# Tuning a helical minibinder against a glyoxalase-family protein

The starting design was a 72-residue minibinder set against a glyoxalase/bleomycin resistance protein/dioxygenase from Alphaproteobacteria.

Target sequence: MISYITIGASDTDRAGAFYDAVLGALGHTRLWRQDHWIGYGPDPEHATILICSPENGLPAKAGNGIMVGLTAQTEAQVDAFHAAALAHGGACAGPPGPRPAYGEGYYLAYVRDPDGNKLSAFFKS

Starting design: GLSRRERRRVRREAIRELRRAVERDPRPPHVYFAVMAATRAFAEREGLDVRAAVRLAFELFLEYLETGRVPQ

Backbone model:
């Protein structure tokens, strides 16, 4: 299925602090960093989210309508993900809570990273 | 796991692939993906513990990033 995605960042040090915190809240650690590339994923073999400087050298820009949905294991992780984003230069795009429109048992939060890229964390009980 | 002999075989292969990848294109995403893929393929062909082999290759990749040199 999806092998990896790249997320453009204008300032990869700032993006690294943000993603360390929000992905850390979901149980994932930074795997490696070299230059303007930072690899994240569930284990050493699977760097599935890569933060990088845009190839064209221009400031990073969020894709309209693009959102990366991340699996959480508990409602507490969803809460922690949202709090971590706000504490590390991100913004709220939808507070943690049930989403009845998605059906019973769905609990989600939405944030934007410092470059405006949209993320969600979701848990389905 | 890997036996002591199997670990030596995987290590040798991973170092060779790491050196080759760095010579072709030293950028981290290319080197990372090249070494992981080559090590997995080697372990599969040789009937070795793939997870253990890939983890060893990852440790060697991290050593390269830290020191700037392909491990010996």
């Amino acid at each position: 299925m999806i092998s990896y995605i790249t997320i453009g960042a204008s300032d990869t040090d700032r993006a690294g602090a943000f993603y360390d915190a929000v992905l850390g809240a979901l149980g994932h650690t930074r795997l490696w960093r070299q230059d303007h590339w930072i690899g994240y994923g569930p284990d050493p073999e699977h760097a599935t989210i890569l933060i990088c400087s845009p190839e064209n050298g221009l400031p990073a820009k969020a894709g309209n309508g693009i959102m990366v949905g991340l699996t959480a294991q508990t409602e507490a992780q969803v809460d922690a993900f949202h709090a971590a984003a706000l504490a590390h230069g991100g913004a709220c795009a939808g507070p943690p809570g049930p989403r009845p429109a998605y059906g019973e048992g769905y609990y989600l939060a939405y944030v934007r990273d410092p470059d405006g890229n949209k993320l969600s964390a979701f848990f389905k009980s | 796991g890997l036996s002591r002999r199997e670990r030596r075989r995987v290590r040798r292969e991973a170092i060779r692939e790491l050196r080759r990848a760095v010579e072709r294109d030293p950028r981290p995403p290319h080197v990372y993906f090249a070494v992981m893929a080559a090590t997995r393929a080697f372990a599969e062909r040789e009937g070795l513990d793939v997870r253990a082999a890939v983890r060893l290759a990852f440790e060697l990749f991290l050593e390269y990033l830290e020191t700037g040199r392909v491990p010996q």

All structures and effects on binding described here were computed, and none was measured in an experiment.

The binder met the target with its second and third helices. Its P28, P29, F33, F61 and L65 lay over a patch that included the target's strand residues W32, Q34, W37 and L50. Binder Y32 and F58 reached between those strands and the target's P44–A47 loop, where E45 touched binder V54 and formed a salt bridge with binder R40.

## Trial 1: F58Y

Binder F58, on helix 3, rested against target L31 and P44. Swapping it for tyrosine gave a far better predicted binder, which became the best design so far. The ring kept both contacts and added a hydrogen bond to the L31 backbone, probably the heart of the gain. Elsewhere, binder L62 reached target W32, and the backbone of binder P26 hydrogen-bonded to target Q34.

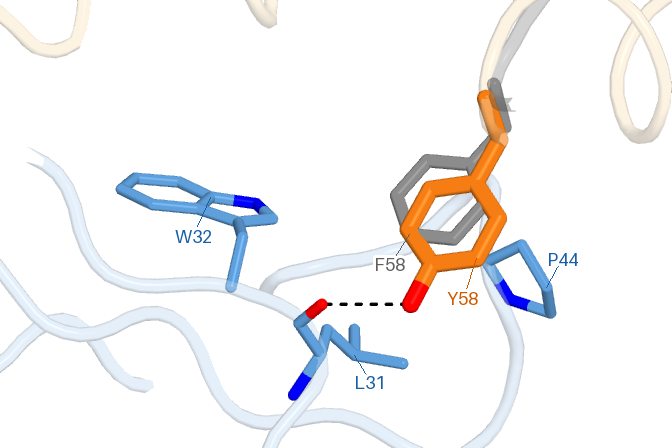
F58Y near target L31, W32 and P44, with the old side chain gray, the new one orange and target residues blue. The close-ups each come from a single predicted structure, whose polar contacts are dashed; the description keeps to bonds found in a majority of the models.

## Trial 2: P28Y+P29A

On helix 2, binder P28 now touched target Q34 and W37, while P29 nestled against target W32, W37 and L50. Replacing both made a far poorer predicted binder, and the swaps were dropped. The variant could not be placed reliably. Tyrosine may have been too bulky, or alanine too small to replace proline's ring.

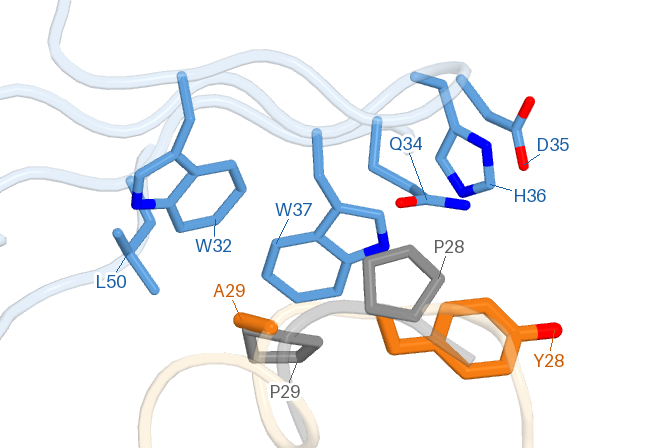
P28Y+P29A beside target W32, Q34, W37 and L50.

## Trial 3: R51K

Binder R51, on helix 3, had no lasting contact with the target. With lysine there, the design was a much poorer predicted binder, so arginine stayed. K51 only grazed target E45. Binder P26 lost its hydrogen bond to target Q34, although binder P28 and L65 gained contacts. These shifts do not readily explain so large a loss.

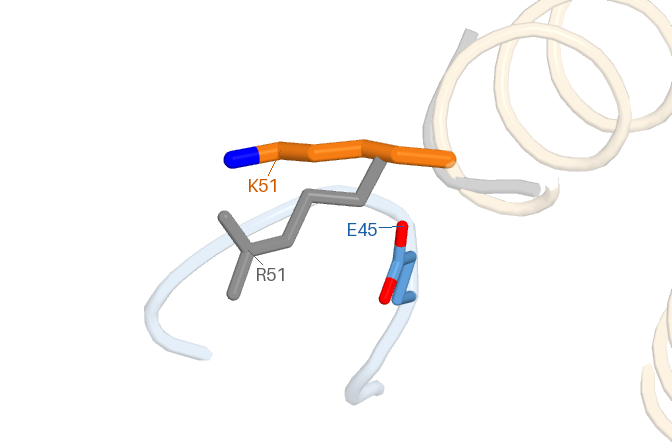
R51K with target E45.

## Trial 4: P29S+Y32R

Binder P29 sat in the target's hydrophobic patch, and Y32 touched target W32 and A47 while hydrogen-bonding to the P44–A47 backbone. The double swap was discarded as a far poorer predicted binder. No dependable arrangement emerged, plausibly because polar side chains had replaced rings that covered target W32.

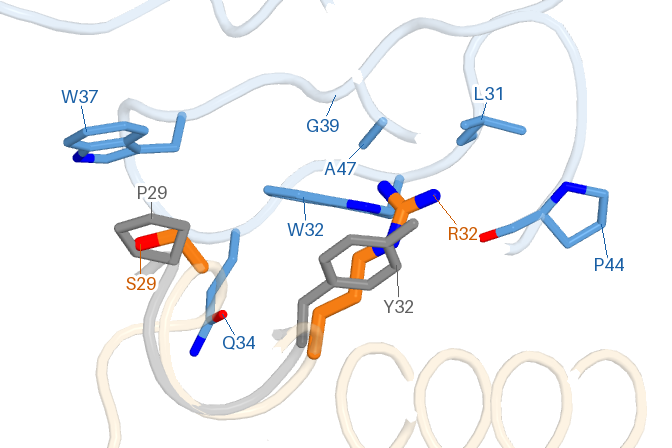
P29S+Y32R laid onto the earlier design's pose, near target W32, W37, P44 and A47.

## Trial 5: P28A

This swap changed only binder P28, the neighbor of target Q34 and W37. Predicted binding was essentially unchanged, and proline was retained. Alanine touched target W32 and Q34 and made a backbone hydrogen bond to Q34, perhaps offsetting the lost W37 contact.

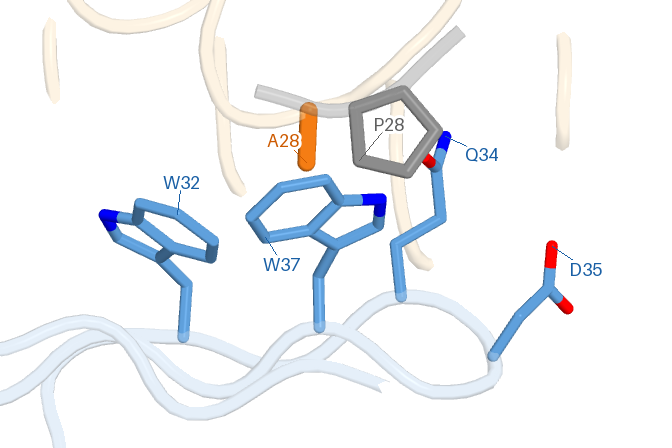
P28A among target W32, Q34, D35 and W37.

## Trial 6: E63A

Binder E63, on helix 3, did not consistently touch the target. The alanine variant was neither a better nor a poorer predicted binder and was not kept. A63 also stayed clear, suggesting that this charge mattered little to the interface.

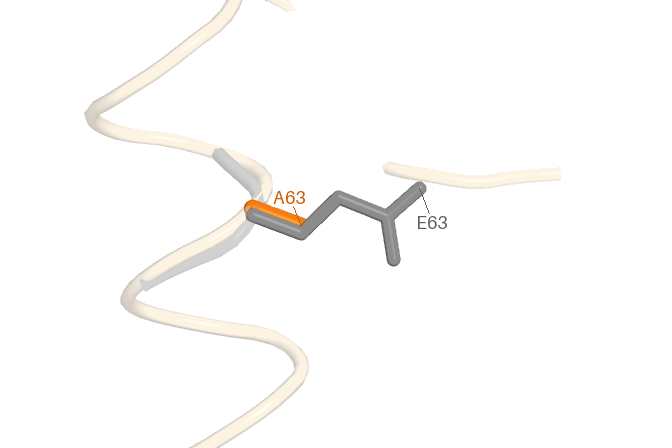
E63A, with no target residue near enough to draw.

## Trial 7: P28A+Y32H+V54I

Binder P28 lay against target Q34 and W37, Y32 bridged target W32 and the loop backbone, and V54 touched target E45. Together, these swaps produced a better predicted binder, now the best design so far.

A28 again hydrogen-bonded to target Q34. Of the loop backbone bonds, binder H32 kept only that to P44, but it gained a hydrogen bond to target W32. Binder I54 still touched E45, while binder F33 lost target Y4 and L50. Since P28A alone had been neutral, histidine's new bond or isoleucine's extra bulk may have helped, but their shares cannot be separated.

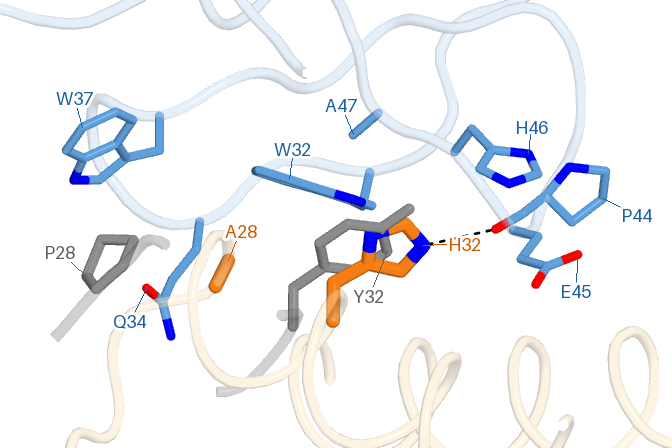
Y32H and P28A facing target W32, Q34, W37 and P44–A47.

## Trial 8: H32Y+Y58Q

Binder H32 hydrogen-bonded to target W32 and P44, and Y58 held target L31 and P44. This pair of swaps made a much poorer predicted binder and was set aside. The restored tyrosine regained the loop bonds but lacked the bond to target W32. Q58 kept the L31 backbone bond without nestling against that residue. Read alongside F58Y, this suggests that position 58 benefits from both a ring and a hydrogen bond, though the reversal at 32 may share the blame.

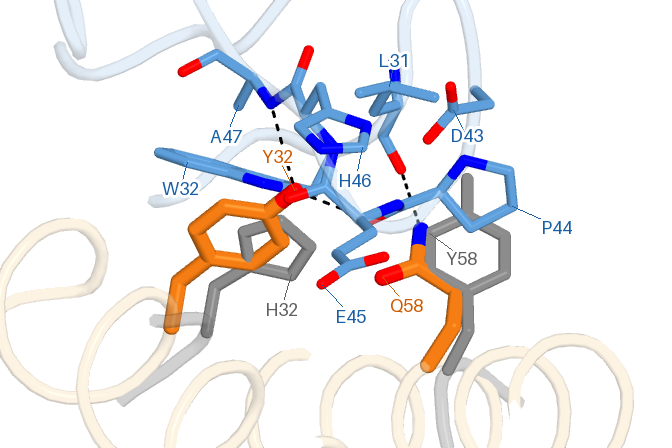
H32Y+Y58Q near target L31, W32 and D43–A47.

## Trial 9: R40H+I54N+L62W

Binder R40 and I54 both contacted target E45, while L62 touched target W32. The resulting design, a far poorer predicted binder, was not carried forward. Its placement was uncertain. A lost salt bridge, a polar residue at 54 and crowding at 62 are all possible causes.

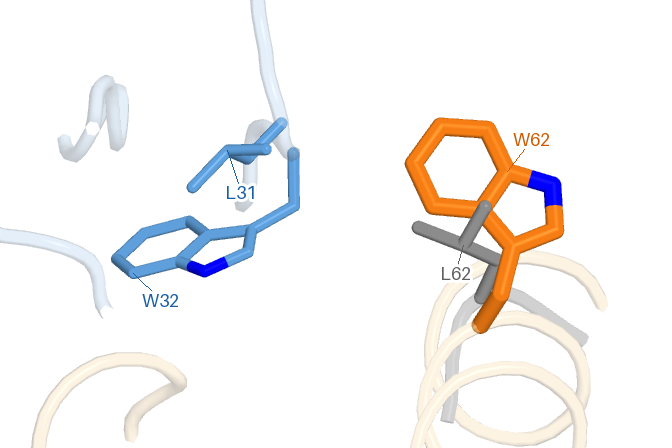
L62W beside target L31 and W32.

## Trial 10: F42S+L48F

Neither binder F42, on helix 2, nor L48, in the following loop, had a stable target contact. Swapping both yielded a better predicted binder, which became the best design so far. The new residues also stayed off the target, so contacts do not explain the gain.

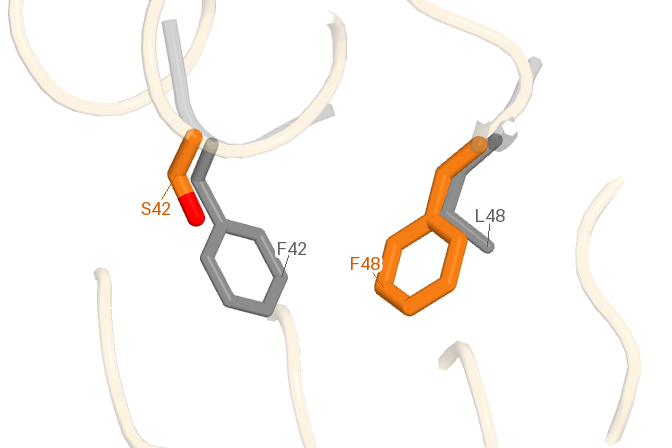
F42S+L48F, with no target residue within drawing range.

## Trial 11: A28Y+P29D+L65W

Binder A28 and L65 each touched target W32 and Q34, and P29 met target W32, W37 and L50. The variant was a far poorer predicted binder, and none of its swaps was kept. It had no trustworthy pose. Aspartate would be costly to bury in a hydrophobic patch, and the larger rings may not have fitted.

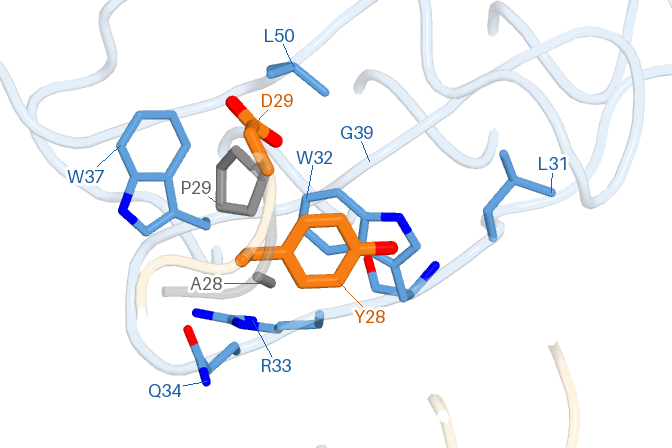
A28Y and P29D laid onto the earlier design's pose, near target W32, Q34, W37 and L50.

## Trial 12: A28P

Binder A28 touched target W32 and hydrogen-bonded through its backbone to target Q34. Restoring proline gave a poorer predicted binder, so alanine stayed. Proline regained target W37, but the backbone bonds from binder positions 26 and 28 to Q34 vanished. Proline has no backbone NH to donate, which may be part of the reason. Because P28A had earlier been neutral, alanine's advantage seemed to depend on the surrounding sequence.

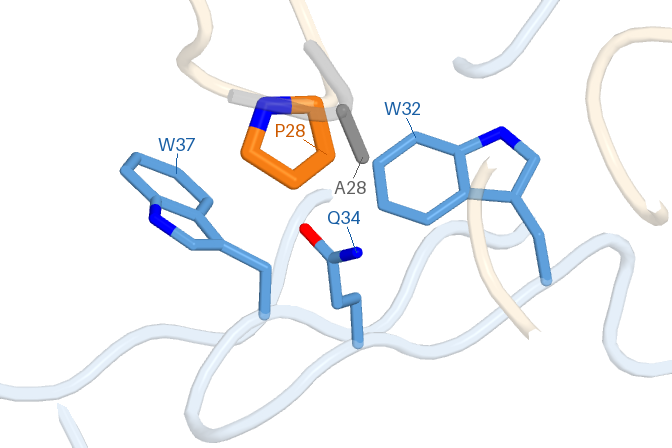
A28P against target W32, Q34 and W37.

## Trial 13: F61W

Binder F61, on helix 3, leaned on target W32. Enlarging it to tryptophan made a much poorer predicted binder, and phenylalanine remained. W61 still touched W32, so the contacts leave the loss unexplained, though the larger ring may have fitted less well.

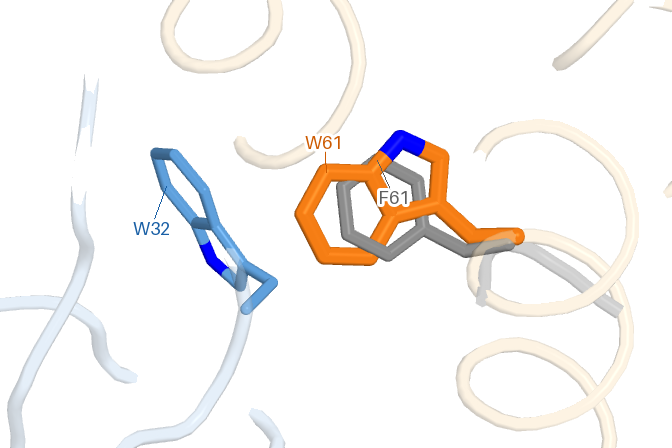
F61W next to target W32.

## Trial 14: A28H+P29F+I54N

Binder A28 and P29 covered the strands around target W32, and I54 touched target E45. These swaps left a far poorer predicted binder and were dropped. No clear binding geometry emerged. Bulk at 28 and 29 may have held helix 2 away, or asparagine may have been a weak substitute for isoleucine.

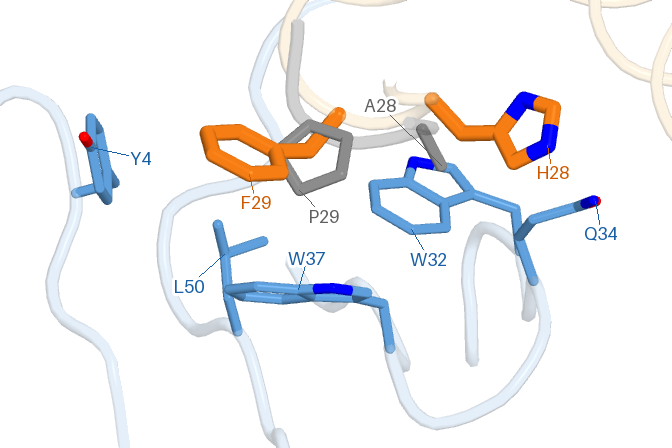
A28H and P29F near target Y4, W32, Q34, W37 and L50.

## Trial 15: R40K+F61V

Binder R40 lay along target E45 in a salt bridge, while F61 touched target W32. The combination was rejected as a much poorer predicted binder. Lysine preserved the salt bridge but not the close packing, and valine no longer held W32. Either loss could have contributed.

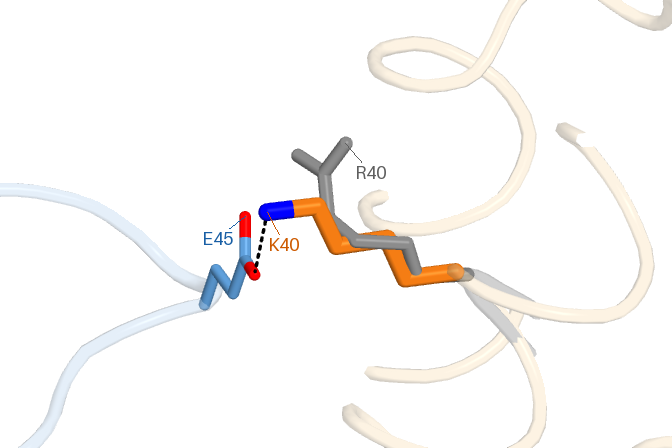
R40K facing target E45.

## Trial 16: A28P+H32Y+Y58N

Binder A28, H32 and Y58 hydrogen-bonded to target Q34, W32 and L31, respectively. Changing all three gave a far poorer predicted binder, leaving the best design so far in place. The variant could not be positioned with confidence. Its loss was consistent with the earlier cost of A28P and the apparent value of a ring at 58.

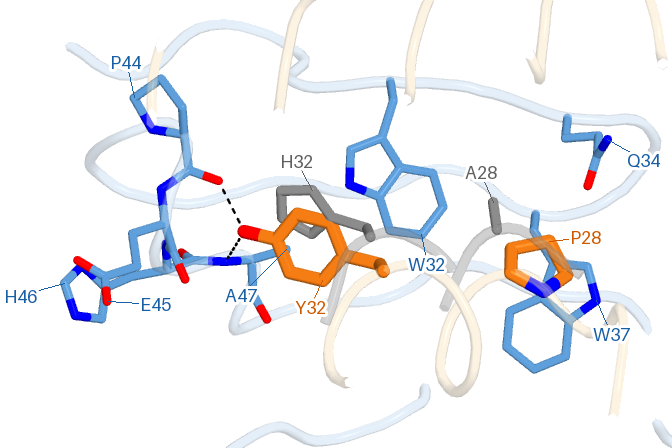
A28P and H32Y near target W32, Q34, W37 and P44–A47.

## Trial 17: F61M+Y64E

On helix 3, binder F61 contacted target W32, and Y64 just brushed target Q34. This variant was a far poorer predicted binder and was not adopted. With its pose unresolved, the cause could have been the missing ring at 61, the new charge at 64, or both.

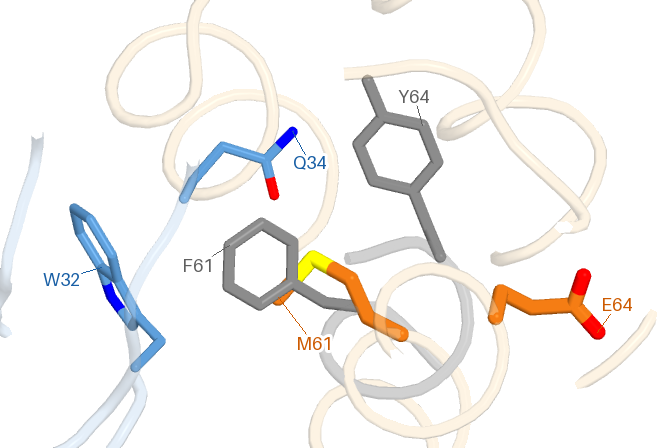
F61M+Y64E beside target W32 and Q34.

## The final design: P28A+Y32H+F42S+L48F+V54I+Y58 from F58Y

The best design overall came from trial 10 and carried the swaps from trials 1 and 7. It was a far better predicted binder than the start, with a confidently modelled interface.

Final design: GLSRRERRRVRREAIRELRRAVERDPRAPHVHFAVMAATRASAEREGFDVRAAIRLAYELFLEYLETGRVPQ

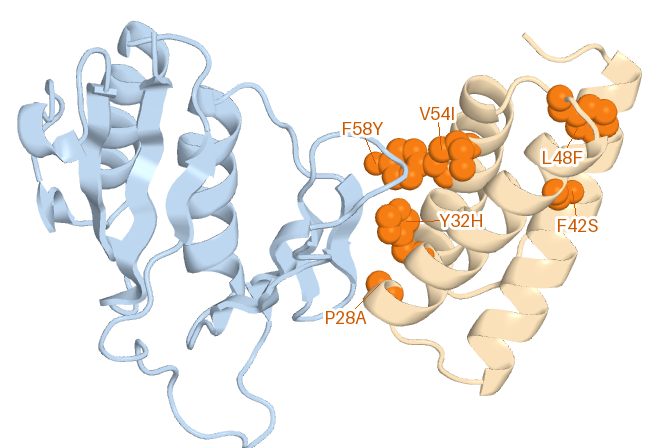
The final complex, with the target pale blue, the binder pale orange and side chains that differ from the start as orange spheres.

## What this target wants

The predictions favor a snug, largely hydrophobic cover over target W32, supplied by binder A28, P29, H32, F61, L62 and L65. Phenylalanine suited position 61 much better than tryptophan. The clearest single gain was tyrosine at 58, which combined ring packing with a hydrogen bond to the target's L31 backbone.

They also favor well-placed polar contacts: backbone bonds from binder P26 and A28 to target Q34, histidine at 32 linking target W32 and P44, and arginine at 40 pairing with target E45, flanked by binder M36 and I54. H32 and I54 were favored only within a combination, as were S42 and F48 away from the interface.

The changes to avoid appear to be bulk at 28, replacing P29, a polar residue at 54, and removing the ring at 58 or 61, although each was tested only alongside other swaps. Even a mild swap at the interface's edge deserves checking, since R51K alone sharply weakened predicted binding.